# Designing a minibinder against a Thermoprotei Nudix hydrolase domain protein

Target, a Nudix hydrolase domain-containing protein from Thermoprotei: MVVKERKLIFKGNKISVIVEEILGRRGIYKAEIVEHPGAVVILPLKNDKIIMVKQHRPAIRGVLLELPAGTLEPGENPYSCAMRELEEETGYKAGRLELLGSFYASPGYSSEKLYAFLAEKLTQGEKKPEIDEDISVLEIEEDRVLEMVKRGEIEDSKTLSTLFLFYTKKKFS

Starting binder, 66 residues: GESIEELARRMLATVDYEEFRRLAAEILRELEERGDPEFASFFRAMLPPIEDAQFPEERRRRRRRR

Predicted starting complex, target first:
């Protein structure tokens, strides 16, 4: 595939919107692209409980139950980002941080790549949510989280993907 | 053979819808062979919202073709 033309439409604090004219295998088409620096999703495990957050999401005008997550800063590697975002959103520091896998949020239009981590051996740190974040922290039993998934009570795809990686590892490794 | 954990990582990481579908089916077959209906139920519950988020255009096309 060859990019014939690229036009920046909007440049925001976290994302840019771009239109590209692409010569693909079946001809020329236009692609609407959201460029995003990437993000982390963290599963903080405290004994038999998973630490989750209720996050206000303006785009859906609602609150979702999610794993802690955050956007990479310029030059920041995913491990550093995961440690920073976990502490900022929940107040915990991880004694052990393991990459579970990575995936794209919605590759049909977004470059956002997510790195999913398991965080263990948690210790108390300092909670510093951003001014635009309205976050409540919850500690939920692992078995309860599994039931919530089965009942469709967890709707956030990055959270579901990370939970899937975690439970698959726990069950079959 | 490839472990279920490795299949799961590949399924989530791929940007190819047909590969996503193939890997999902392979995971279900492995879960059935191991006799793990509880985990198979968990996987079946979470797969559609993941698929819809990652491949919304491809899911819509399949529904129209049926």
């Amino acid at each position: 595939m060859v990019v014939k033309e690229r036009k920046l439409i909007f440049k925001g604090n976290k994302i840019s919107v771009i239109v590209e004219e692409i010569l693909g295998r079946r001809g020329i088409y236009k692609a609407e692209i959201v460029e995003h620096p990437g993000a982390v999703v963290i599963l903080p495990l405290k004994n038999d409980k998973i630490i989750m957050v209720k996050q206000h999401r303006p785009a859906i005008r609602g609150v979702l139950l999610e794993l802690p997550a955050g956007t990479l800063e310029p030059g920041e590697n995913p491990y550093s980002c995961a440690m920073r975002e976990l502490e900022e959103e929940t107040g915990y520091k991880a004694g052990r941080l393991e990459l579970l896998g990575s995936f794209y949020a919605s590759p049909g239009y977004s470059s956002e790549k997510l790195y999913a981590f398991l965080a263990e051996k948690l210790t108390q740190g300092e909670k510093k949510p951003e001014i635009d974040e309205d976050i409540s922290v919850l500690e939920i039993e692992e078995d309860r989280v599994l039931e919530m998934v089965k009942r469709g009570e967890i709707e956030d795809s990055k959270t579901l993907s990370t939970l899937f990686l975690f439970y698959t590892k726990k069950k079959f490794s | 053979g490839e472990s279920i954990e490795e299949l799961a990582r590949r399924m989530l990481a791929t940007v190819d819808y047909e590969e996503f579908r193939r890997l999902a089916a392979e995971i279900l077959r492995e879960l059935e062979e191991r006799g793990d209906p509880e985990f198979a139920s968990f996987f079946r519950a979470m797969l559609p919202p993941i698929e819809d988020a990652q491949f919304p255009e491809e899911r819509r096309r399949r529904r129209r073709r049926r």

The site is a largely hydrophobic helical surface of the target, including L146, V149 and L160 to F172, beside a strand and loop running from L100 to P107. The binder meets it mainly with its first and third helices. Residues numbered 100 or above always belong to the target, and lower numbers to the binder.

All structures and outcomes here are computed predictions, so real binding may differ. Each mutant is compared with the baseline, the best design so far.

## 1. R9H

Q: R9, in the binder's first helix, only grazes target L100, G101 and L165. What does histidine do here?

A: Predicted binding is much weaker, and the model cannot place the binder confidently. The arginine's faint contacts do not explain so large a drop.

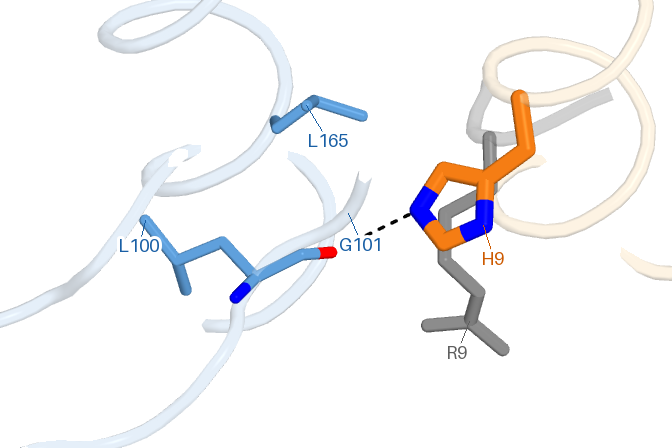
R9H near target L100, G101 and L165, with the old side chain gray, the new one orange and target residues blue. The close-ups each come from a single predicted structure, whose polar contacts are dashed; only those that persist from model to model count as bonds in the text.

## 2. L12T

Q: L12, also in the first helix, rests against target F103, S161, F164 and L165. How does threonine compare?

A: The swap greatly weakens predicted binding, leaving no reliable complex. Threonine is shorter and partly polar, so it probably fits this oily patch poorly.

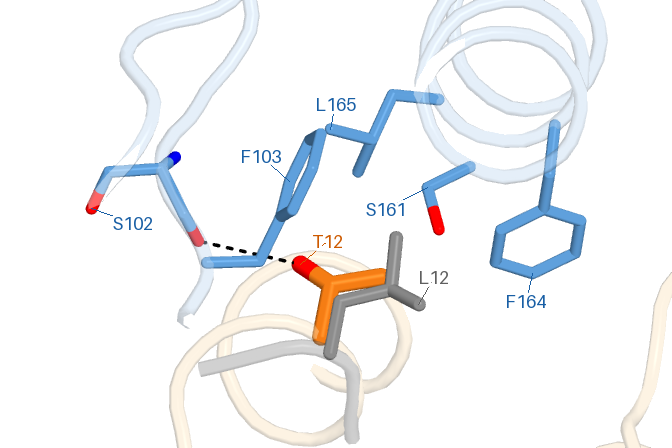
L12T with target F103, S161, F164 and L165.

## 3. M11W

Q: M11 lies next door, against target F164. What follows from a swap to tryptophan?

A: Binding is predicted to be far weaker, with no dependable placement. A broad, rigid ring system may not fit where flexible methionine does.

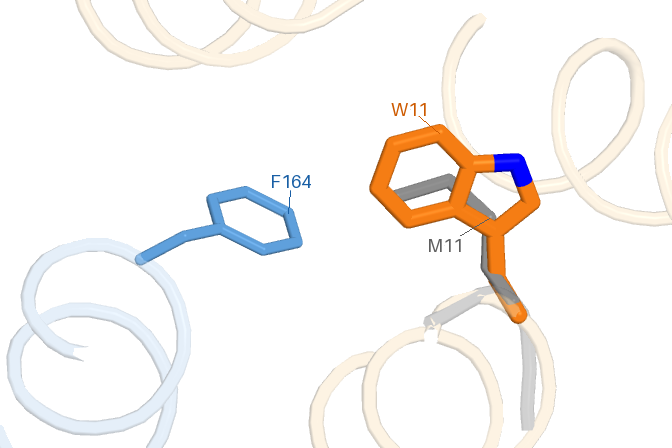
M11W beside target F164.

## 4. F39M

Q: F39, in the third helix, contacts target F164, Y167, T168 and F172. What happens with methionine?

A: Predicted binding falls sharply, and the binder's position becomes uncertain. Methionine is still hydrophobic, but these aromatic neighbours probably favor phenylalanine's flat ring.

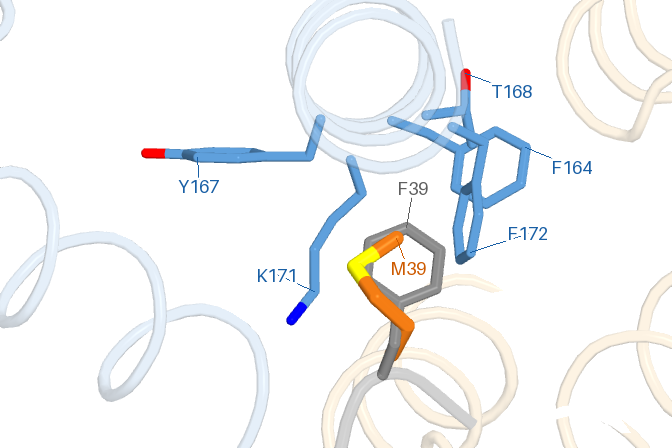
F39M among target F164, Y167, T168 and F172.

## 5. A45S

Q: A45, in the third helix, touches target K150. What is the effect of serine's added hydroxyl?

A: Predicted binding is much weaker, and no convincing complex forms. Serine suits helices less well than alanine, and its hydroxyl may be awkward against lysine's hydrocarbon stem, though the contacts hardly explain the size of the loss.

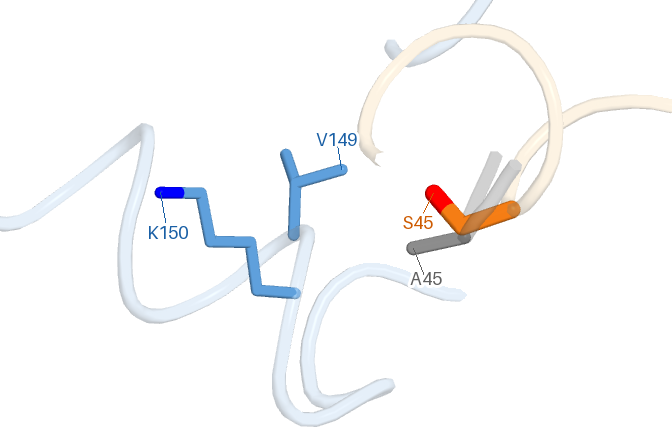
A45S near target V149 and K150.

## 6. L12F

Q: How does phenylalanine fare in place of L12, among target F103, S161, F164 and L165?

A: This mutant's predicted binding is far weaker. F12 keeps S161, F164 and L165 but loses F103. Elsewhere, M11 leaves F164 and F42 leaves Y167, while F42 reaches L163 and E5 gains a hydrogen bond to S173. The bulkier ring seems to shift the fit across the interface.

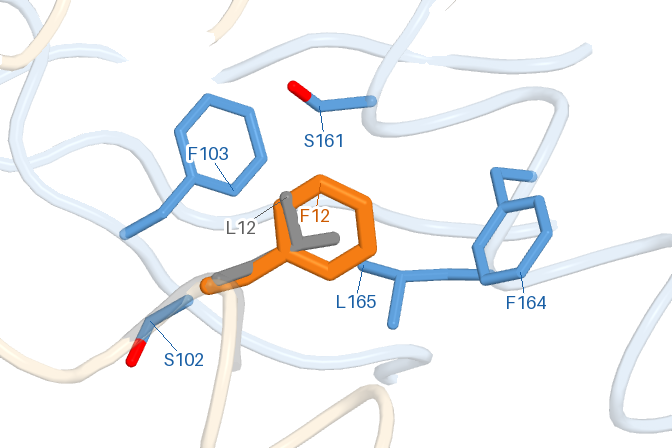
L12F with target F103, S161, F164 and L165.

## 7. L12A

Q: What if L12, in that same patch, becomes alanine?

A: Predicted binding drops steeply, with no trustworthy docking. A methyl group probably leaves the space underfilled. Alongside threonine and phenylalanine, this suggests that leucine's size and shape matter as well as its hydrophobicity.

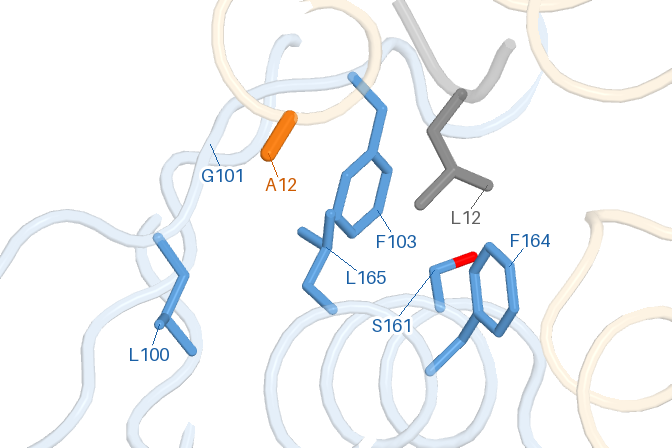
L12A with target F103, S161, F164 and L165.

## 8. Q54K

Q: Q54, in the third helix, lightly brushes the target from F103 to G108. What does lysine change?

A: Predicted binding is stronger, and Q54K joins the baseline. K54 forms a hydrogen bond to the backbone of Y104, and R9 now lies against L165. Lysine's longer reach probably lets its amino group find a backbone carbonyl, securing this edge of the interface.

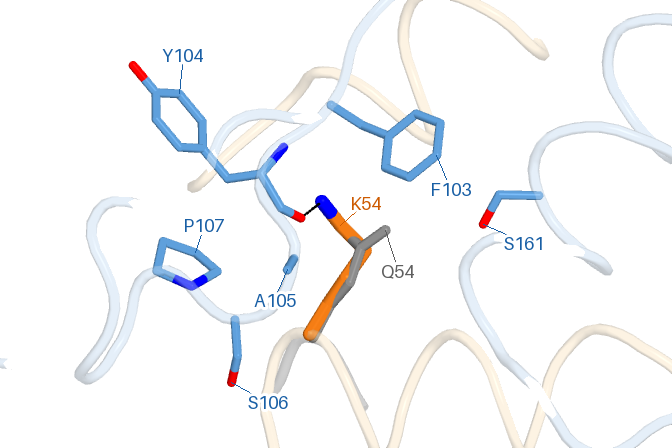
Q54K beside target F103, Y104, A105, S106 and P107.

## 9. F42E

Q: F42, in the third helix, sits against target L146, V149, F164 and Y167. How does glutamate do there?

A: The mutant is predicted to bind far more weakly and has no well-defined position. The swap removes a large ring and would put a charge among hydrophobic side chains, both probably costly.

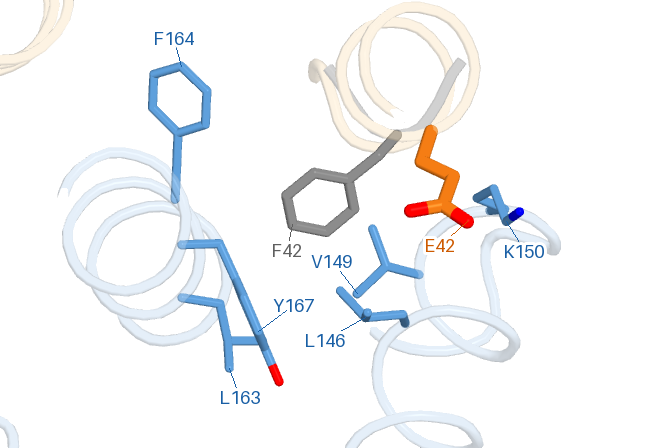
F42E among target L146, V149, F164 and Y167.

## 10. M46V

Q: In the baseline, M46 of the third helix contacts target V149, L160 and F164. What comes of a swap to valine?

A: Predicted binding strengthens, so the baseline now carries Q54K and M46V. V46 touches only F164, while A45 gains contact with V149 and L12 with F164. R9 no longer packs against L165, nor I27 and F39 against F164. The compact side chain may let the helices settle better, though these mixed changes give no clear explanation.

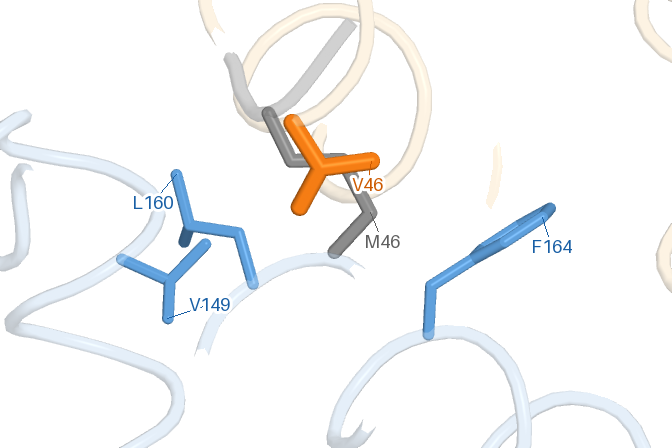
M46V with target V149, L160 and F164.

## 11. A13G

Q: A13, in the first helix, skims target S102 and F103. What does glycine do?

A: Predicted binding is about the same, and the baseline stays. G13 skims the same residues, so the methyl group apparently contributes little.

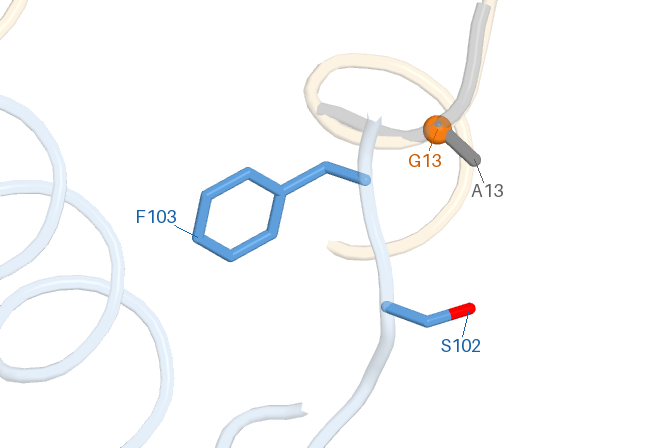
A13G near target S102 and F103.

## 12. F39H

Q: F39 now rests against target Y167, T168, K171 and F172. How does histidine compare?

A: Predicted binding is much weaker, and the model finds no credible arrangement. Histidine is aromatic but smaller and more polar. Together with methionine, it suggests that this spot favors a side chain that is both aromatic and nonpolar.

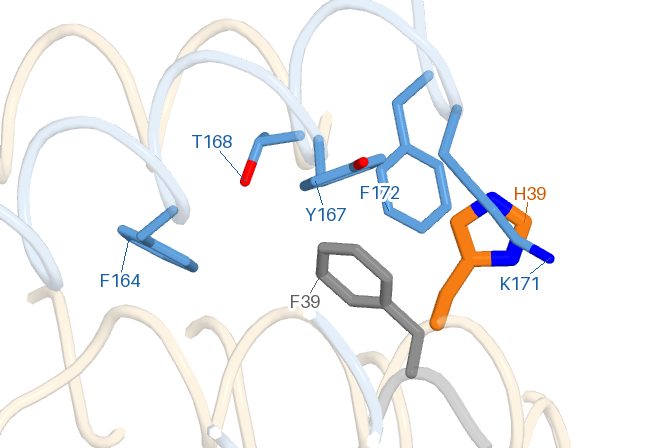
F39H among target Y167, T168, K171 and F172.

## 13. S41E

Q: S41, in the third helix, makes only glancing contact with target K150. What happens with glutamate?

A: There is little change in predicted binding, so the swap is not kept. E41 lies against K150, but no salt bridge appears. Opposite charges at an interface's edge often gain little because water competes for both.

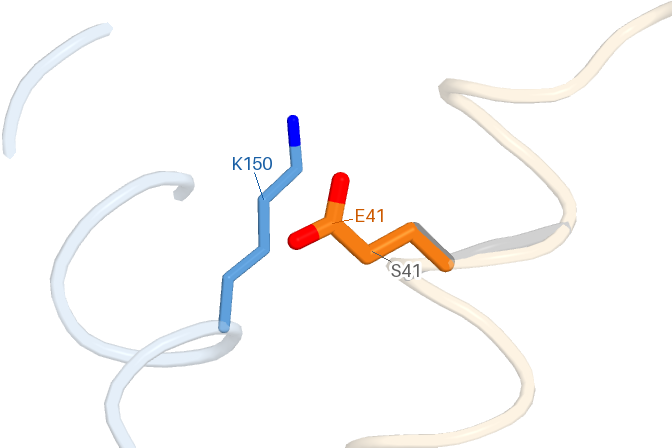
S41E beside target K150.

## 14. V46P

Q: V46 touches target F164 from within the third helix. What is the result with proline?

A: Binding is predicted to weaken greatly, and the complex becomes uncertain. Proline is compact like valine but lacks the backbone NH that a helix uses for hydrogen bonding. It probably distorts the helix that also carries F39, F42 and I50.

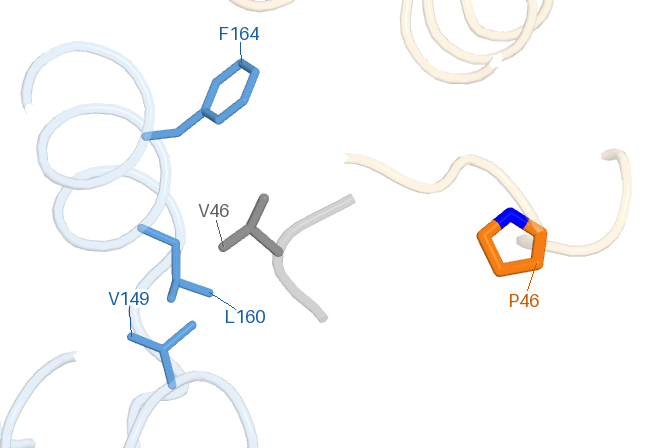
V46P with target V149, L160 and F164.

## 15. L23A

Q: L23, in the second helix, has no lasting contact with the target. How does alanine fare?

A: Predicted binding holds level, and the baseline stands. A23 also stays clear of the target, and the modelled fold seems to tolerate the smaller side chain.

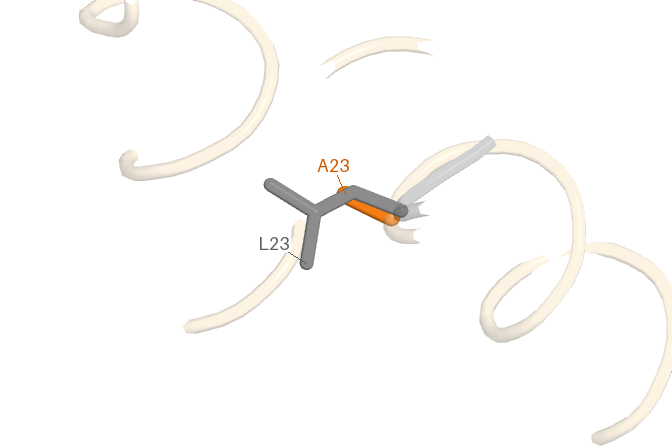
L23A, with no target residue close enough to draw.

## 16. R9H

Q: In the current baseline, R9 forms a hydrogen bond to the backbone of target L100. What does histidine do in this setting?

A: This time predicted binding is essentially unchanged, and arginine stays. H9 also bonds to the L100 backbone and rests against L165. The same swap was very costly in the starting design, so Q54K and M46V may together make the interface more forgiving.

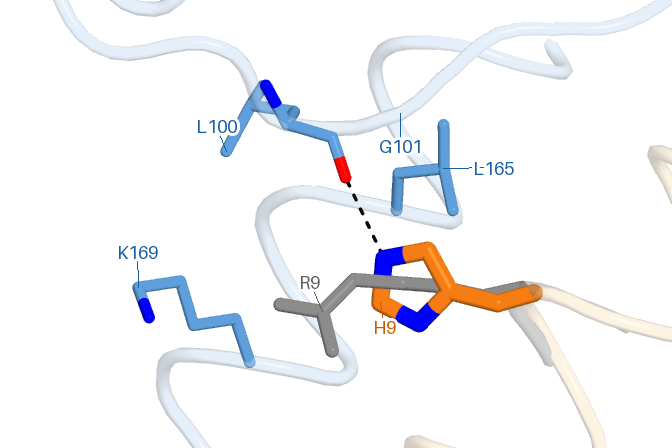
R9H near target L100, G101, L165 and K169.

## 17. V15T

Q: V15, in the loop after the first helix, contacts target Y104 and P107. What changes with threonine?

A: Predicted binding is comparable, and the swap is not carried forward. T15 keeps the same contacts, probably because it shares valine's branched shape and this spot can accept a hydroxyl.

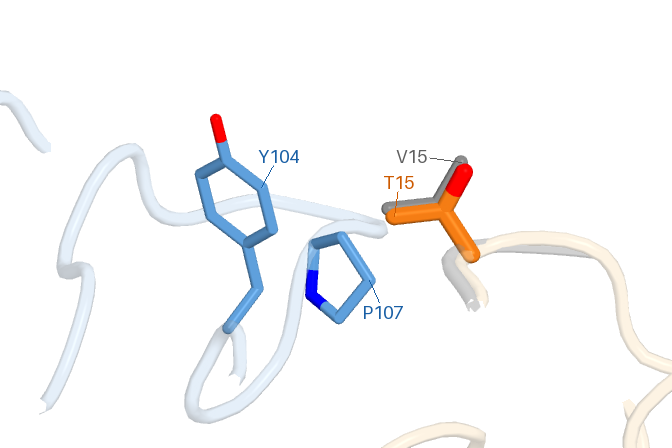
V15T beside target Y104 and P107.

## 18. R65A

Q: R65, in the fourth helix, makes no consistent contact with the target. What does alanine do?

A: Predicted binding hardly moves, and the baseline is retained. A65 stays off the target too, so this position's charge probably matters little. F39 regains contact with F164, with no evident benefit.

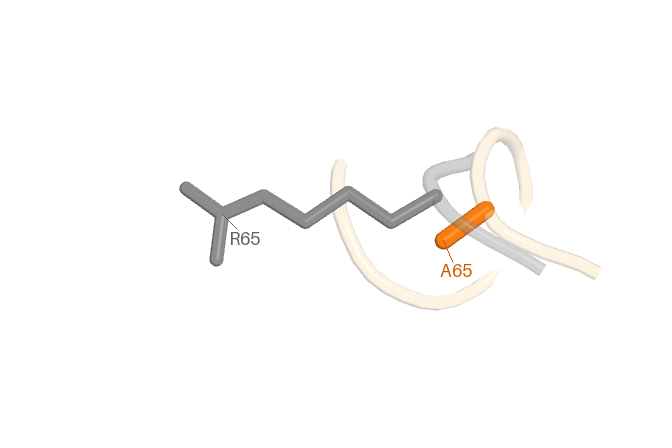
R65A, with no target residue near enough to show.

## What this target wants from a binder

The best design carries M46V and Q54K, and its predicted binding is much stronger than the starting design's, with a confidently modelled interface.

Final binder: GESIEELARRMLATVDYEEFRRLAAEILRELEERGDPEFASFFRAVLPPIEDAKFPEERRRRRRRR

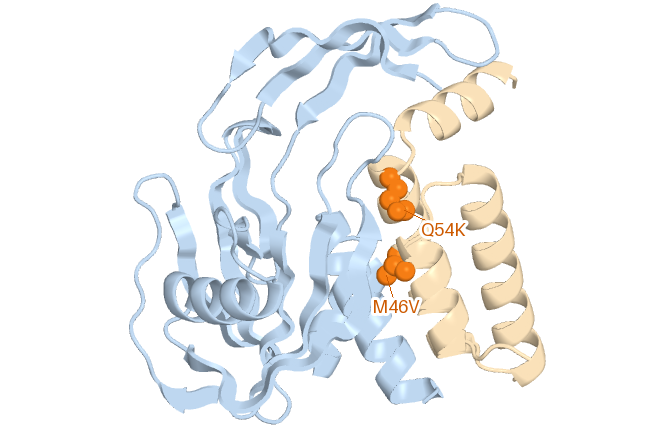
The final complex, with the target pale blue, the binder pale orange and the side chains that differ from the start as orange spheres.

The predictions favor a closely fitted hydrophobic face around target F164, which binder A8, M11, L12, F42, F43 and V46 all touch. Among the residues tried, they prefer leucine at 12, methionine at 11, alanine at 45 and compact valine at 46. They also favor phenylalanine at 39, against Y167 and F172, and at 42, against L146, V149, F164 and Y167.

Around this core, lysine at 54 is favored, bonding to the Y104 backbone. The modelled interface also has salt bridges from E5 to K169 and from D36 to K171, although no mutant tests them. On the improved baseline, positions 9, 13, 15, 23, 41 and 65 each tolerate the swap tried, without gain.

The predictions argue against extra bulk at 11 or 12, a smaller residue at 12, loss of the nonpolar ring at 39, polar or charged groups in the core, and proline at 46.